The target is holo-[acyl-carrier-protein] synthase from Clostridia.

Target sequence: MIKGLGCDVCAISRMQKALEDSRFTDRFFTEYERGYIGARKNAAQTAAGIFAAKEAFVKALGTGFGPLGTRDIGIRHNEKGAPYYETTEKMLSAMAEAGAIRALLSVSHDGDTAMAVCILDDGA

Starting nanobody, numbered sequentially along the chain: QVQLQESGGGLVQAGGSLRLSCAASGSLRSDDVFTWYRQAPGKQREWVATMFKYDRTKYASSVEGRFTLSRDNAKNTVYLQMNSLKPEDTAVYYCNLLRDREPYWGQGTQVTVSS

Predicted starting complex, target first:
């Protein structure tokens, strides 16, 4: 059963500018994510997708970032480049309180927009 | 493909204790996440407790201090020790395993707490 749904959009051009500020990138992205973004040809597009994915997660929970910080929410990519949540203990704890046991992620982009959708699910 | 089997439910008087077992069909892994849920008739399924990686635990406020998670890797089993049981603990208790981002459910075990 679906326990939460969130989506978010992020302007790639705004992310391009934000990536010039190391204070922003250090505070928002995990060390793994910064390395991944830095290795991509289109770093701004990748970072915008990751940003949107974190926003979508907290929207799906309905809590905002207060209980969870941005670095508490991990985004990884599989062998085919598809993004997924690497669920941390803090994420799983918040999800469990909402009755969810997994978080599903899809990220897409077109033009200057990256979009992410998060579904919280109980697997039943 | 993991199968889970809950056991240990039954009828108990208020103030009593039960230990629920969740037996897995194969070896437990250190990165397995086990969660107990419960569902009373006519109510939504309620989170009870989670055992995270490296045996860290968290409990719902309604059961904290009364319920305790543990595991026995040799028996491929996670336990929920339930003490000081109350009539409002009456429910079907379900074990869930999250492994490799896939959930596995047991069939549930009935716990009935009489006044």
């Amino acid at each position: 059963m679906i326990k939460g749904l969130g989506c978010d959009v992020c302007a790639i051009s705004r992310m391009q500018k934000a990536l010039e500020d190391s204070r922003f990138t250090d505070r928002f992205f995990t060390e793994y994510e910064r390395g991944y973004i830095g290795a991509r040809k289109n770093a701004a597009q990748t970072a915008a997708g990751i940003f949107a994915a974190k926003e979508a997660f907290v929207k799906a929970l309905g809590t905002g970032f207060g209980p969870l910080g941005t670095r508490d929410i991990g985004i990884r990519h599989n062998e085919k480049g598809a993004p997924y949540y690497e669920t941390t203990e803090k994420m799983l704890s918040a999800m469990a309180e909402a009755g969810a046991i997994r978080a599903l992620l899809s990220v897409s982009h077109d033009g200057d927009t990256a979009m992410a959708v998060c579904i919280l699910d109980d697997g039943a | 493909q993991v199968q889970l089997q809950e056991s240990g439910g039954g009828l108990v008087q208020a103030g009593g204790s039960l230990r629920l077992s969740c037996a897995a069909s194969g070896s437990l892994r250190s990165d397995d996440v086990f969660t107990w849920y419960r569902q009373a008739p006519g109510k939504q399924r309620e989170w009870v407790a989670t055992m995270f990686k490296y045996d860290r635990t968290k409990y719902a406020s309604s059961v904290e201090g009364r319920f305790t998670l543990s595991r026995d890797n040799a028996k491929n089993t996670v336990y929920l020790q339930m003490n000081s049981l109350k009539p409002e603990d009456t429910a079907v208790y379900y074990c869930n395993l999250l492994r490799d981002r896939e959930p596995y459910w047991g069939q549930g075990t009935q716990v009935t707490v009489s006044s």

All structures and binding effects described here are computed, and experiments would be needed to confirm them.

What happens when the binder receives F52I+R101I? The variant is expected to be a much weaker binder. Phe52 in CDR2 normally rests against the target's helical Glu89, Leu92 and Ser93, while Arg101 in CDR3 lies against the target's Tyr84. With both replaced, no reliable complex emerges, and the blame cannot yet be divided.

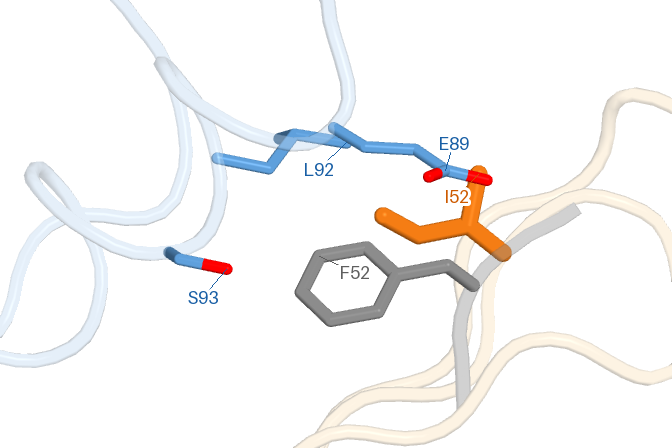
F52I near target Glu89, Leu92 and Ser93, with the old side chain in gray, the new one in orange and target residues in blue. Throughout, dashed lines are the polar contacts of just the one model drawn; the text counts only contacts that most of the models share.

What does F52I do alone? It is predicted to impair binding, though less than the pair. The binding mode is again uncertain. A branched isoleucine probably cannot cover the helix as the flat ring does.

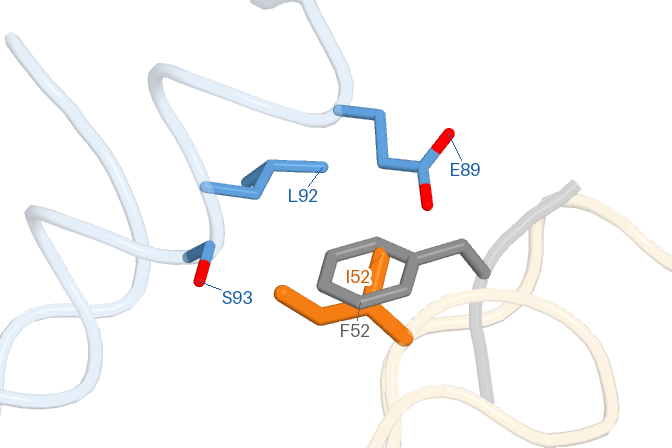
F52I with target Glu89, Leu92 and Ser93.

How does F52R+K58Y fare? It is expected to reduce affinity sharply. It removes both the ring and CDR2's Lys58, which forms a salt bridge with target Glu97. Arginine could in principle pair with the target's Glu89, but no dependable complex supports that idea.

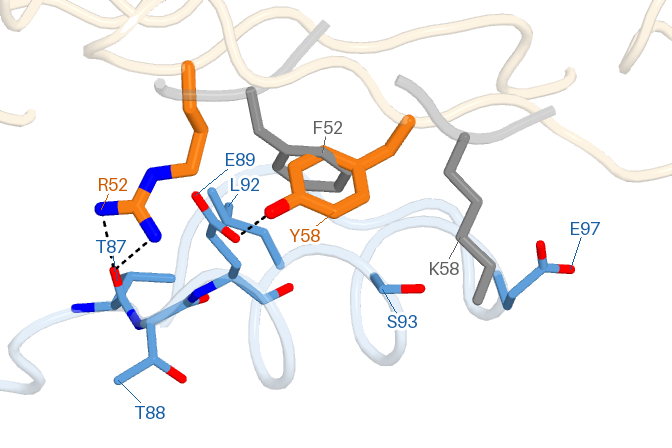
F52R+K58Y with target Thr87, Thr88, Glu89, Leu92, Ser93 and Glu97.

What about T50Y in CDR2? This variant is a better predicted binder and becomes the parent sequence. Threonine only grazes target Ala96, whereas tyrosine reaches Glu89, Leu92 and Ser93 and hydrogen-bonds to Glu89, apparently filling unused space. The binder's Phe52 trades target Ser93 for Thr88, and its Trp47 gains a hydrogen bond to target Glu97.

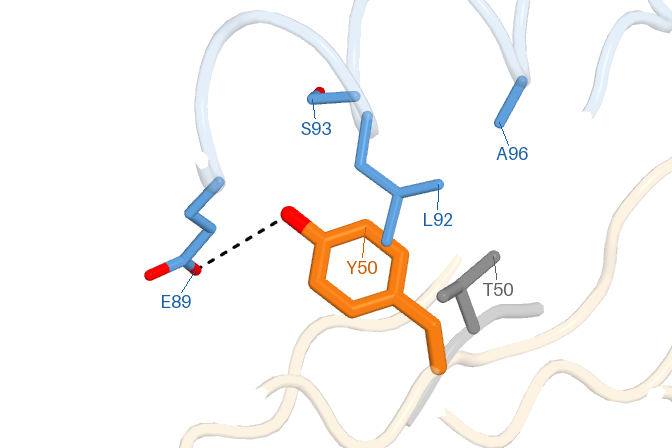
T50Y with target Glu89, Leu92, Ser93 and Ala96.

How does this parent respond to L98R in CDR3? The substitution is predicted to be very harmful. Leu98 makes only marginal contact with target Ile101, yet arginine leaves the complex poorly defined. So slight a contact does not explain the loss; the longer, charged side chain may not fit these particular surroundings.

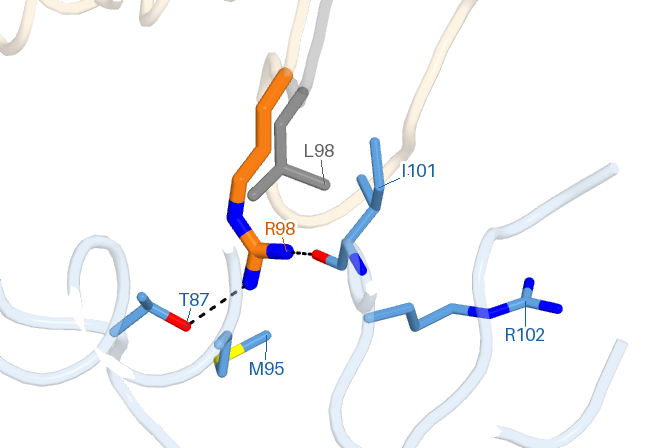
L98R with target Thr87, Met95, Ile101 and Arg102.

What follows from Y50S? The result is a poorer predicted binder. Serine keeps a hydroxyl but lacks the reach, giving up the hydrogen bond and helix contacts for a faint touch on target Ala96. The salt bridge from binder Glu102 to target Arg102 also disappears, and new contacts elsewhere do not appear to compensate.

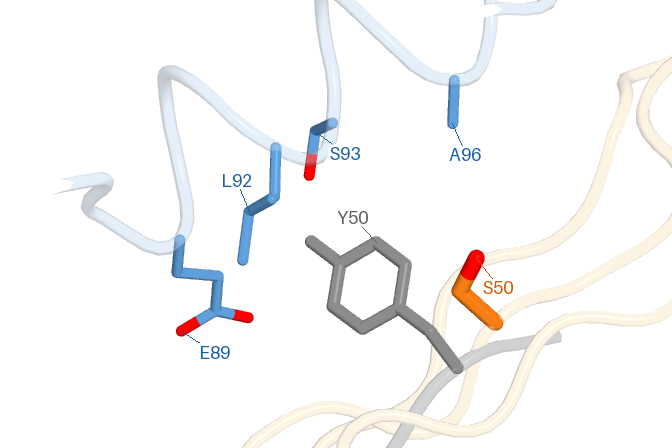
Y50S with target Glu89, Leu92, Ser93 and Ala96.

What is the effect of R101Y+E102A in CDR3? The pair is predicted to impair binding severely. It removes the arginine lying against target Tyr84 and the glutamate paired with target Arg102. No convincing complex remains, and either loss could contribute.

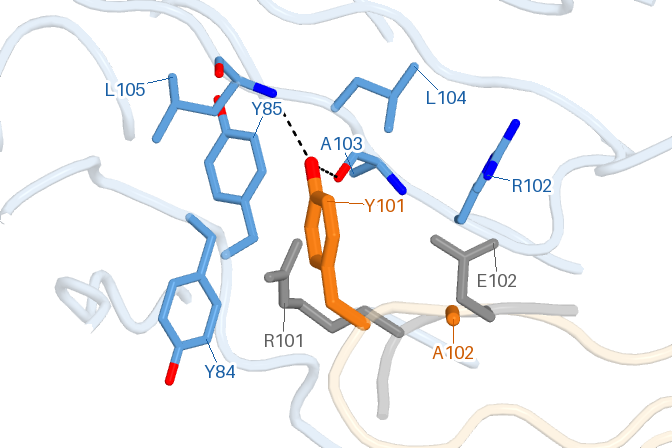
R101Y+E102A with target Tyr84, Tyr85, Arg102, Ala103, Leu104 and Leu105.

And R101L by itself? This too is expected to be a far weaker binder, with no trustworthy placement on the target. Arginine's flat, charged tip can interact favorably with aromatic rings such as target Tyr84. That chemistry, or simply its reach, may be what leucine lacks.

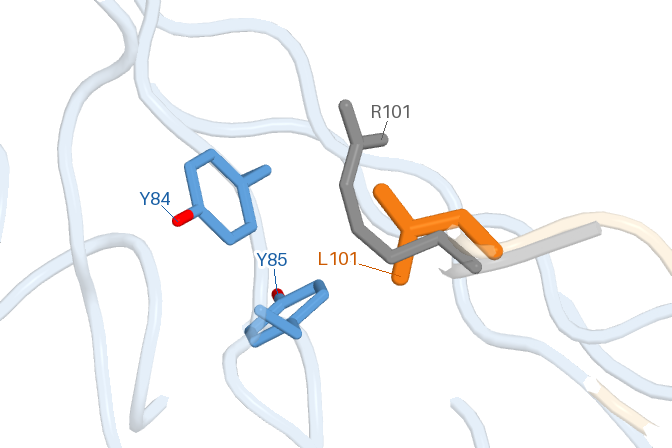
R101L with target Tyr84 and Tyr85.

Where does E102Y lead? It is expected to reduce affinity. Tyrosine only brushes target Arg102, where glutamate formed a salt bridge. Binder Pro103 gains contact with target Ile101, but the lost charge pairing seems to matter more.

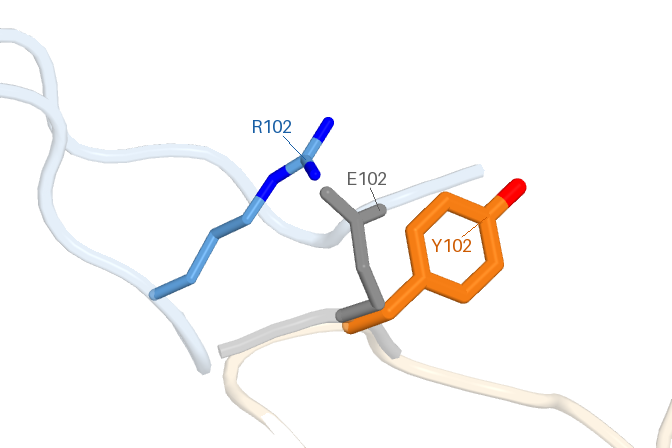
E102Y with target Arg102.

What do we make of N96T+E102G, both in CDR3? The combination is predicted to be harmful. Threonine lies against target Ile101 as asparagine did, but glycine cannot keep the salt bridge. Binder Arg101 also leaves target Tyr84, and binder Trp47 loses its hydrogen bond. These losses seem to outweigh a new hydrogen bond from binder Tyr37 to the target's Ala100 backbone and contact between binder Pro103 and target Ile101.

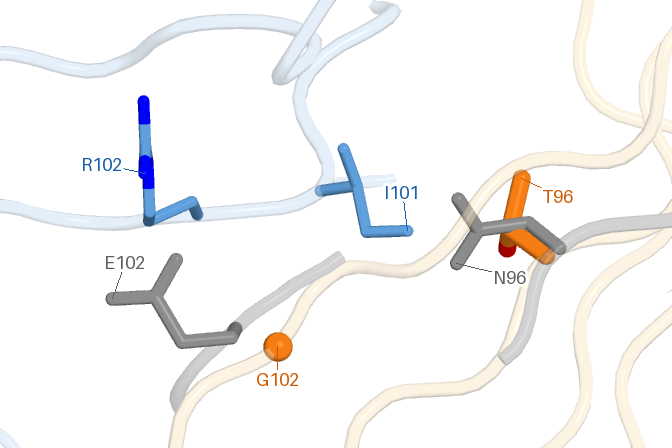
N96T+E102G with target Ile101 and Arg102.

How about N96P? It is expected to enhance affinity and is carried forward. Proline also sits against target Ile101. The binder's Tyr37 and Pro103 make the same gains as in the previous variant, and Trp47 suffers the same loss, but Arg101 and Glu102 keep their partners. Proline's nonpolar ring may suit isoleucine better than an amide does, and it may stiffen the base of CDR3.

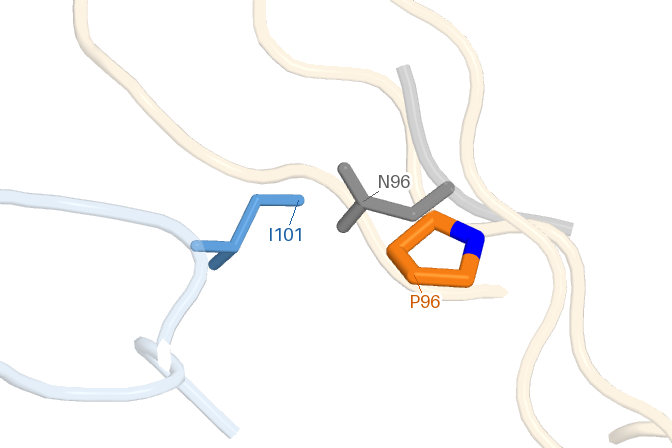
N96P with target Ile101.

What does K58H+L98Y bring? It gives a much poorer predicted binder. In this parent, Lys58 hydrogen-bonds to target Ser93 and Leu98 rests against target Ile101. The variant has no well-defined complex, so the shorter histidine, the bulkier tyrosine or both could be responsible.

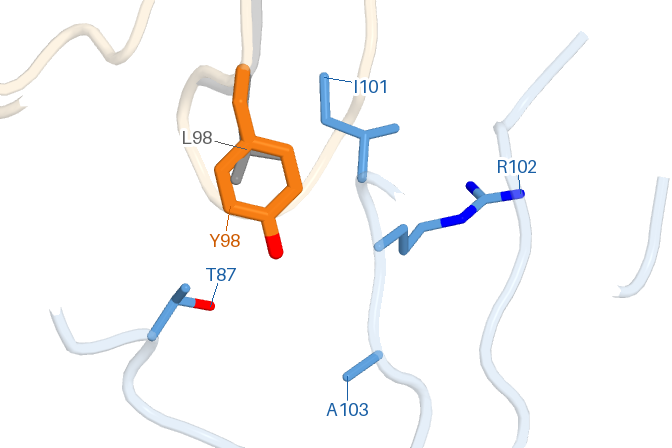
L98Y with target Thr87, Ile101, Arg102 and Ala103.

What happens with Y50F+L98R? The pair is predicted to improve binding and becomes the parent sequence. Phenylalanine gives up the hydrogen bond to target Glu89 and settles against Leu92, Ser93 and Ala96. Arg98 extends along target Thr87, Leu92 and Ile101, hydrogen-bonding to Thr87 and the Ile101 backbone. Binder Lys58 regains its salt bridge, and binder Tyr37 moves its backbone hydrogen bond from target Ala100 to Ala96.

The same arginine was predicted to be very harmful alongside binder Tyr50 and Asn96. Both have now changed, so either change may let it fit, and neither new substitution can take sole credit.

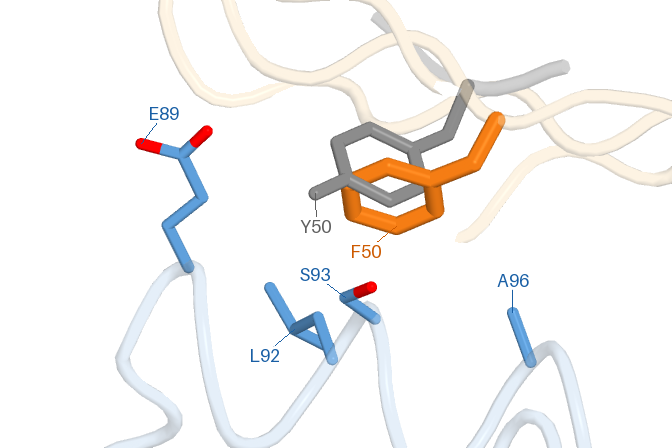
Y50F with target Glu89, Leu92, Ser93 and Ala96.

How does R56K+K58N in CDR2 compare? It is expected to be a weaker binder. Lys56 still touches target Glu89 but lacks arginine's salt bridge, and the short, neutral Asn58 loses the one to target Glu97. Despite some new contacts elsewhere, releasing both acidic residues is the likely cost.

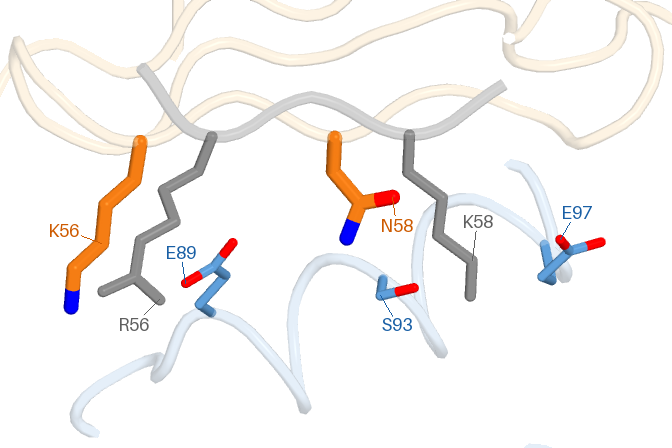
R56K+K58N with target Glu89, Ser93 and Glu97.

What comes of P103S in CDR3? It is expected to reduce affinity greatly. Proline nestles among target Ile101, Arg102, Asp122 and Gly123, whereas serine yields no credible complex. The small, polar replacement probably sacrifices both contact surface and loop rigidity.

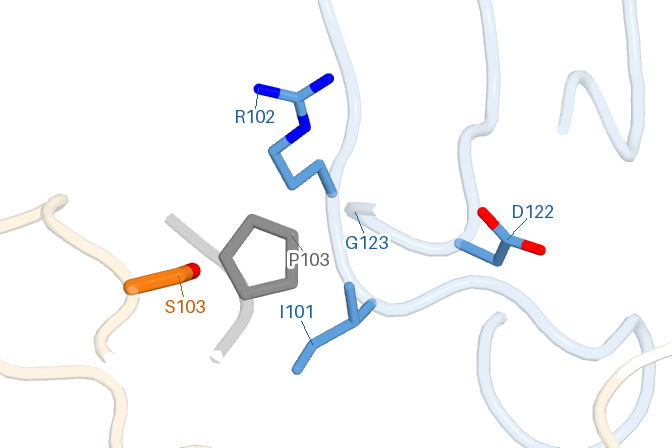
P103S with target Ile101, Arg102, Asp122 and Gly123.

And T35L+F50T? The pair is predicted to be helpful and is kept. In CDR1, Thr35 only skims target Ala96, while leucine reaches target Ile101, a good hydrophobic match. Thr50 surrenders most of the ring's helix contacts, though binder Tyr37 now also leans against target Ala96. Leucine may supply the gain, or the smaller threonine may make room for it; neither was tested alone.

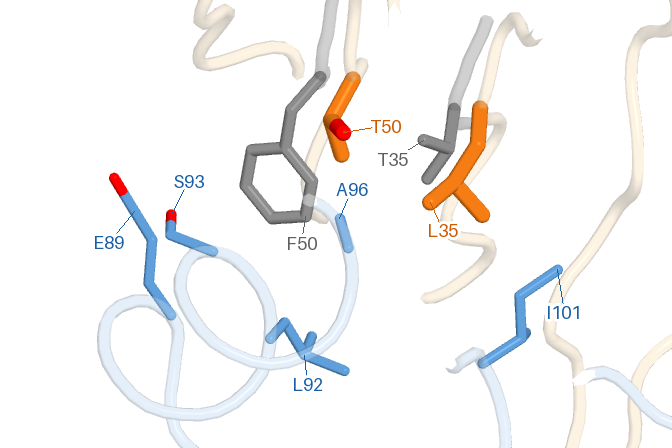
T35L+F50T with target Glu89, Leu92, Ser93, Ala96 and Ile101.

This variant is the best overall and a far better predicted binder than the start, with a confidently modelled interface. It carries T35L+N96P+L98R, and position 50 is threonine again.

Final sequence: QVQLQESGGGLVQAGGSLRLSCAASGSLRSDDVFLWYRQAPGKQREWVATMFKYDRTKYASSVEGRFTLSRDNAKNTVYLQMNSLKPEDTAVYYCPLRRDREPYWGQGTQVTVSS

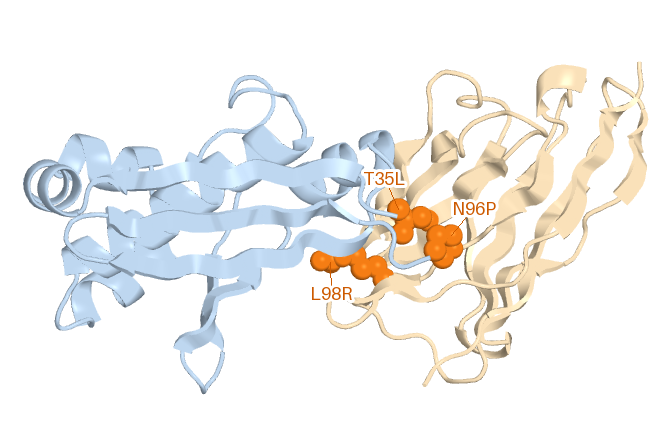
The final complex, with the target in pale blue, the binder in pale orange and side chains that differ from the start as orange spheres.

What, then, does this target want? The predictions favor a largely nonpolar enclosure around its Ile101, built from binder Leu35, Pro96 and Pro103 together with framework Tyr37 and Trp105. Binder Arg98 adds reach and hydrogen bonds there, but only in suitable surroundings. Along the target helix, they favor an aromatic ring at binder position 52. A ring at 50 is predicted to help in the earlier setting, but is dispensable alongside Leu35, Pro96 and Arg98.

Around this core, the predictions favor matched charges: binder Arg56 and Lys58 for target Glu89 and Glu97, and binder Glu102 for target Arg102. They also favor binder Arg101 against target Tyr84. Framework Arg45 pairs with target Asp122 and Trp47 covers target Ala96 and Glu97, though neither was varied. The changes they disfavor are replacing the binder's Phe52, Arg101 or Pro103 and breaking those salt bridges. Substitutions at 50 and 98 are best judged together with their neighbors.